The target was a protein with a GntR-type helix-turn-helix domain, a fold common in bacterial transcriptional regulators. Its site stretched from an N-terminal patch of helices and loops, across central loops bordered by arginines, to the C-terminal helix.

Target sequence: MTQSLLNETPITTASDQVFVNMRREIVEGSIAQGSKISEPELAKRYGVSRATLREALNRLESCYLVERKANIGCRVVSLTAERLIEVYQVRSALEGLACRLAADNMAADEVQGLKQLLNQHLKTQRVKEGESYYQEAGDLDFHYRIIKGSKNAHLIHLLCHDLYQLIRMYRVQMGMVGPRVSKAFDEHLAIINAIENHDGELAEMLMKRHISASQANIQTKFDLLAAQTKAS

The starting design was a 76-residue minibinder: MSAVENMMFFDSREEAKEYLLRRFALEAQFEPYMSGEIARKFRKLWRRLKRPDLSFEELGEIFEEFIELFRGLEVD

All structures and binding outcomes here were computational estimates, and none was measured. Each step applied one or more swaps to the parent, the best design up to that point.

The first step was R23A/E27A, and the variant's predicted grip on the target loosened greatly. In the parent's second helix, R23 had only grazed target E28, G29 and Q173, while E27 formed a salt bridge with target K221. The variant had no reliable pose, so neither truncation could be blamed individually.

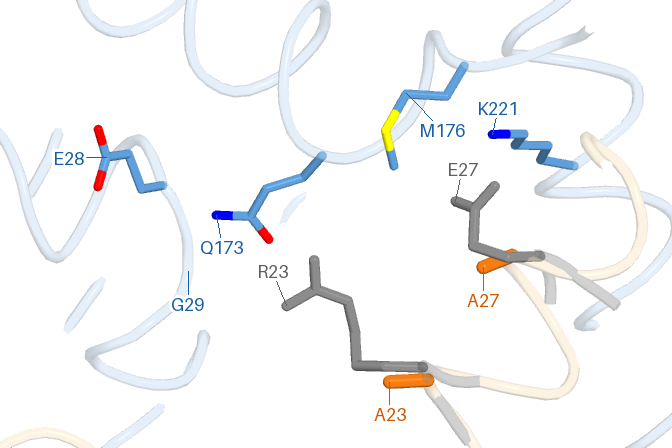
R23A/E27A overlaid on the parent's pose near target E28, G29, Q173, M176 and K221, with old side chains gray, new ones orange and target residues blue. Each close-up shows one of several predicted models, with close polar atoms joined by dashes; the description keeps to bonds found in a majority of the models.

Relative to the parent, E27Q/L73M made a better predicted binder. Neutral Q27 gave up the salt bridge and rested against target M176. In the binder's tail, L73 had hardly reached target G175 and M176, whereas the longer, flexible methionine packed against S132, Y134 and V177. Backbone hydrogen bonds also appeared from binder Y33 to target E131 and binder G72 to target Q135. Credit could not be divided, but the bridge to K221 was evidently dispensable in this combination. Both swaps were carried forward.

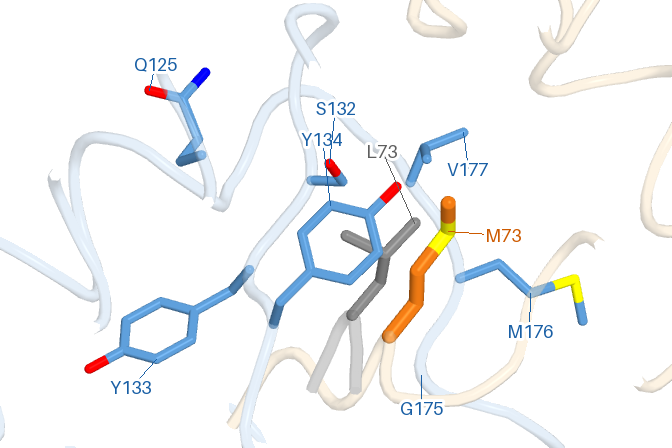
L73M among target S132, Y133, Y134, G175, M176 and V177.

Y19I/Q29L weakened the modelled interaction. On the second helix, Y19 had lain against target A32, and the smaller isoleucine found no steady partner. L29 touched target L224 just as glutamine had. Binder N6 also lost its hydrogen bonds to target E25 and S30, suggesting a poorer seat on the N-terminal patch, though either swap could have caused it.

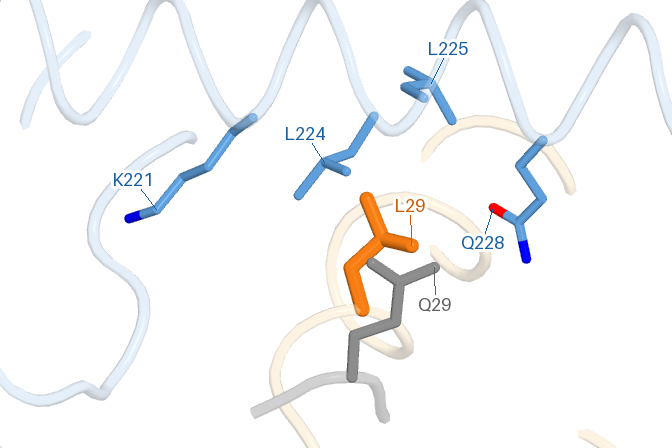
Q29L beside target K221, L224, L225 and Q228.

Against the target, R71I was predicted to perform worse than the parent. At the start of the binder's tail, arginine had formed a salt bridge with target E28. Isoleucine still touched that glutamate but could not balance its charge, which probably outweighed the contacts gained elsewhere.

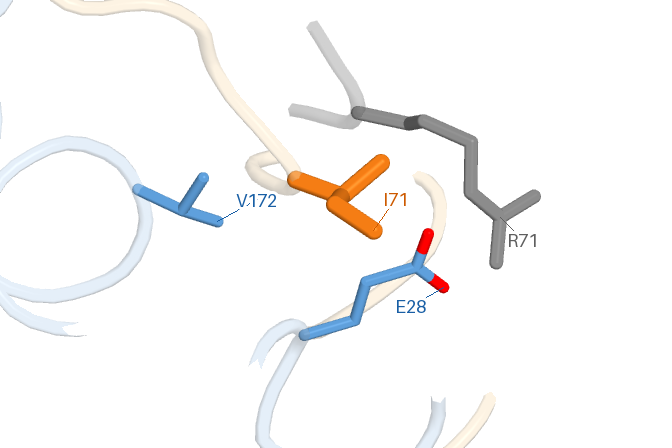
R71I with target E28 and V172.

With E74D, the computed grip neither tightened nor loosened, and the parent stayed. The tail's E74 had bridged target R168 and R171. The shorter aspartate kept the R171 bridge and the backbone hydrogen bond to target Y133. It lost R168 but also avoided a close approach to the like-charged target D141, and these changes may have offset each other.

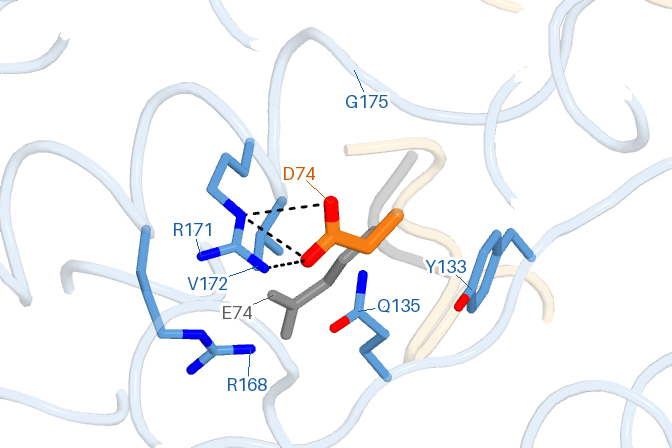
E74D amid target Y133, Q135, R168, R171, V172 and G175.

Y19L/E74R made a far poorer predicted binder than the parent. The pose shifted: L19 lay against target G34 and S35 instead of A32, and R74 paired with target E136, abandoning the glutamate's salt bridges and backbone hydrogen bonds. Repulsion from target R168 and R171 was a plausible cause, although the loss of tyrosine could have contributed.

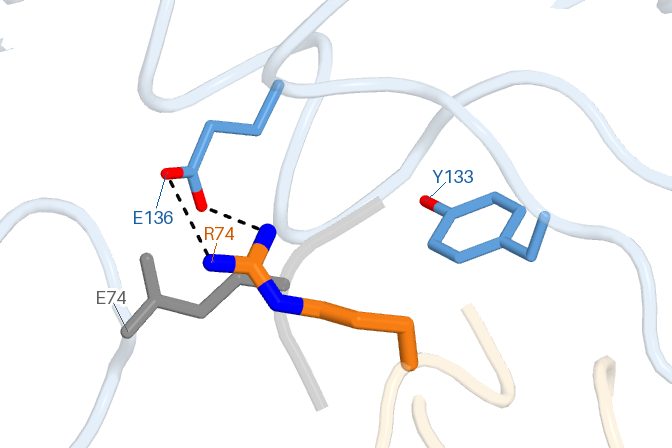
E74R near target Y133 and E136, with the old binder laid onto the new pose.

The predicted effect of F10L was to weaken the interaction. In the loop after the binder's first helix, both side chains packed against target A32, but binder I67 lost touch with target S30. The broad aromatic ring may have supported this region better than leucine, though the contacts offered little explanation.

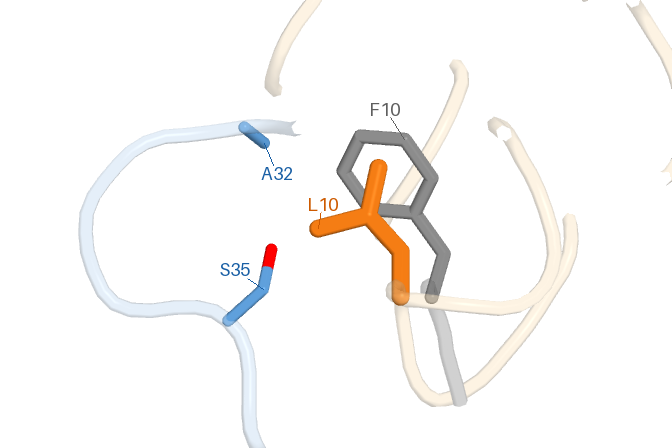
F10L next to target A32 and S35.

M1F performed worse than the parent in the predictions. At the binder's N-terminus, phenylalanine preserved methionine's packing on target R45 and Y46 and its backbone hydrogen bond to E25. Farther away, binder L26 and F30 left target L224 and gained contacts with M174 and M176, respectively. The stiffer ring may have nudged the whole binder, since nothing local explained the decline.

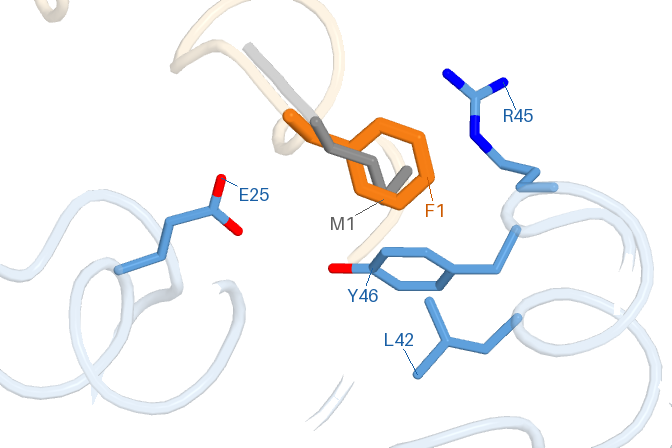
M1F with target E25, L42, R45 and Y46.

The modelled grip of R71Y/V75I loosened sharply, and no dependable pose emerged. The pair removed the charge that met target E28 and enlarged the tail valine that sat against target R180 and V181. The lost salt bridge was a likely contributor, given R71I, but crowding at position 75 was also possible.

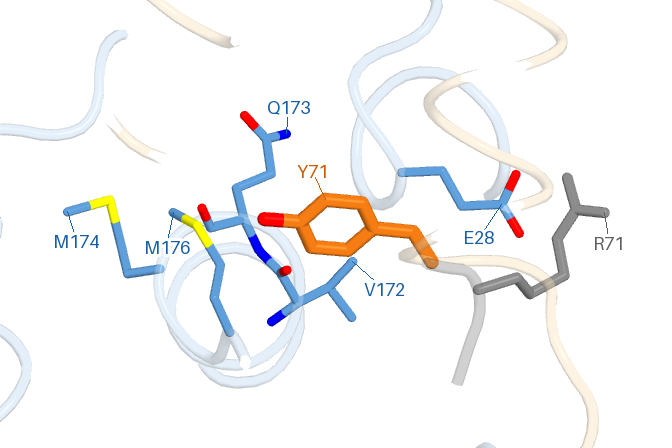
R71Y overlaid on the parent's pose near target E28, V172, Q173, M174 and M176.

F63M improved on the parent as a predicted binder. In the fourth helix, phenylalanine had pressed on target G29 and S30, while methionine touched only S30. Binder Y19 and R23 gained hydrogen bonds to the backbone of target G29 and E28, respectively. A slimmer, more pliable side chain probably let these polar groups approach the target. M63 joined the parent.

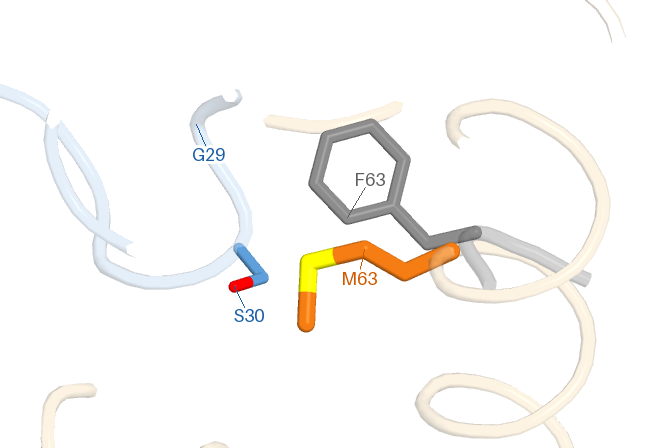
F63M against target G29 and S30.

M1E/V75Y greatly weakened the computed interaction, leaving no credible pose. Binder M1 had packed on target R45 and Y46. Binder V75 had nestled among target Y133, G175, R180 and V181, with a backbone hydrogen bond to G175. Tyrosine may have been too large for that niche, but the effect of charging position 1 could not be separated out.

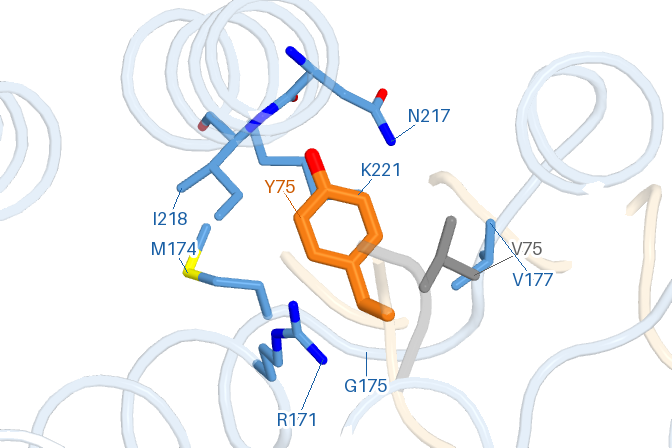
V75Y with target R171, M174, G175, V177, N217, I218 and K221.

A25G was predicted to outperform the parent. Both alanine and glycine at this second-helix position merely brushed target Q228, while neighbouring binder L26 traded target M174 for L225. Glycine usually destabilizes a helix, but here removing a methyl group may have let the binder settle against the target's C-terminal helix. The swap was kept.

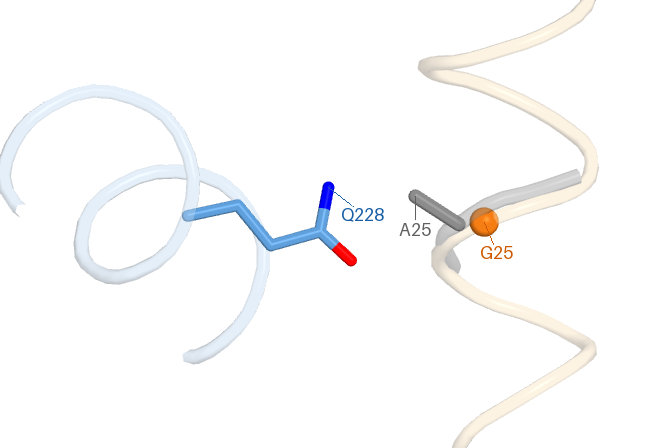
A25G near target Q228.

R71I was then tried on the updated parent, and the predicted grip loosened severely. Again the salt bridge with target E28 became simple packing. Binder Q29 also lost its hydrogen bond to target Q228, and binder Y33 came away from target E131. A penalty in both backgrounds supported the inference that this charge pair helped position the binder.

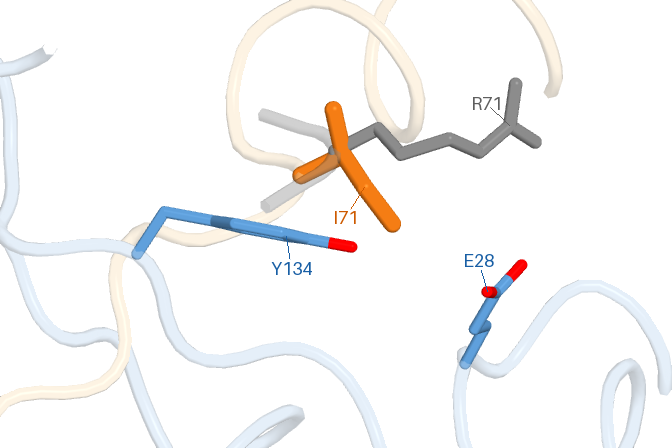
R71I with target E28 and Y134.

Relative to the parent, E74F/D76I gave a poorer predicted binder. F74 packed on target V172 and M176 but forfeited the bridges to R168 and R171. The terminal D76 had bridged target R91 and R171 and hydrogen-bonded to H143 and S214, whereas isoleucine offered packing on R180 and S214 and a backbone hydrogen bond to R171. Hydrophobic contact apparently could not replace the two acids in such basic surroundings.

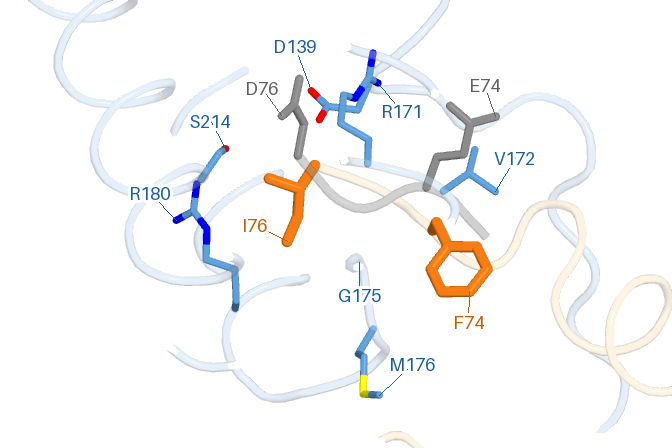
E74F/D76I among target D139, R171, V172, G175, M176, R180 and S214.

L26E/F70I drastically weakened the modelled interaction, and the binder could no longer be placed with confidence. L26 had packed against target K221, L224 and L225, and F70, on the fourth helix, against target M176. Burying a charge beside leucines would be costly, and isoleucine might not reach the methionine, but neither swap was tested alone.

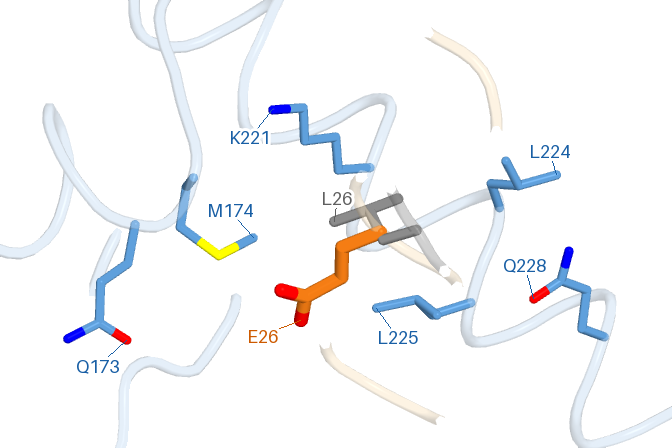
L26E facing target Q173, M174, K221, L224, L225 and Q228.

Against the target, M8F was computed to perform on par with the parent, which was retained. Both side chains on the first helix packed against target E41, L42 and R45, suggesting room for either hydrophobic shape. A new hydrogen bond from binder R22 to target T229 brought no evident advantage.

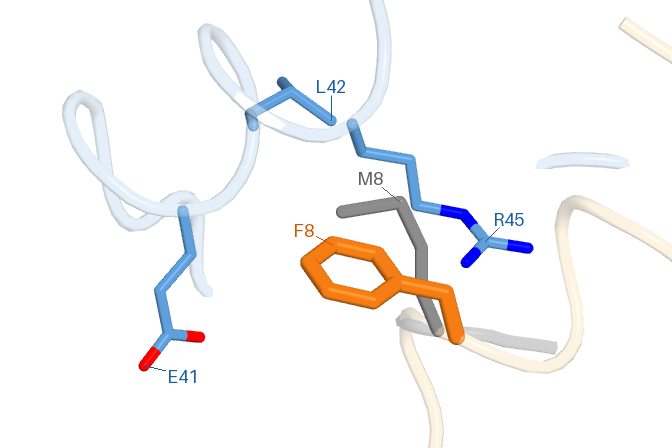
M8F against target E41, L42 and R45.

The best design overall carried A25G/E27Q/F63M/L73M. It had a confidently modelled interface and was predicted to bind far better than the starting design.

Final sequence: MSAVENMMFFDSREEAKEYLLRRFGLQAQFEPYMSGEIARKFRKLWRRLKRPDLSFEELGEIMEEFIELFRGMEVD

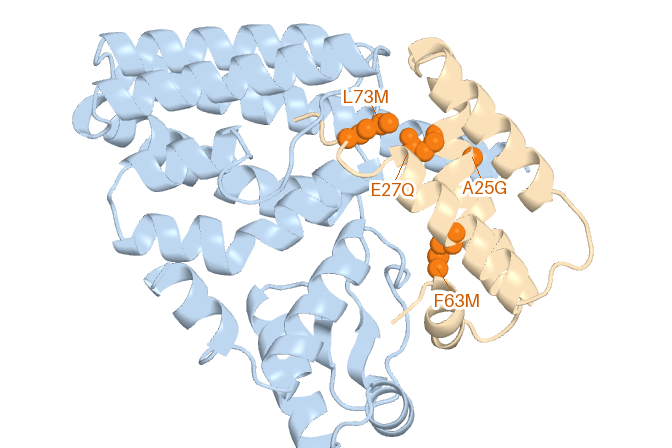
The final complex, with the target pale blue, the binder pale orange and side chains that differ from the start as orange spheres.

Taken together, the predictions favored a binder tail with complementary charges: arginine at 71 for target E28, either acid at 74 for R171, and aspartate at 76 for R91 and R171. Between them lay methionine at 73 and a compact valine at 75. The support for positions 73, 75 and 76 came from contacts and paired swaps only.

At the target's N-terminal patch, the models favored methionine over phenylalanine at binder positions 1 and 63, phenylalanine at 10, either residue at 8, and probably tyrosine at 19. Along the target's C-terminal helix, they favored glycine at binder position 25 beside the hydrophobic L26 and F30, with neutral Q27 turned toward target M176. The changes to avoid were removing or reversing the tail's charges and, less certainly, enlarging V75 or placing an acid at 26.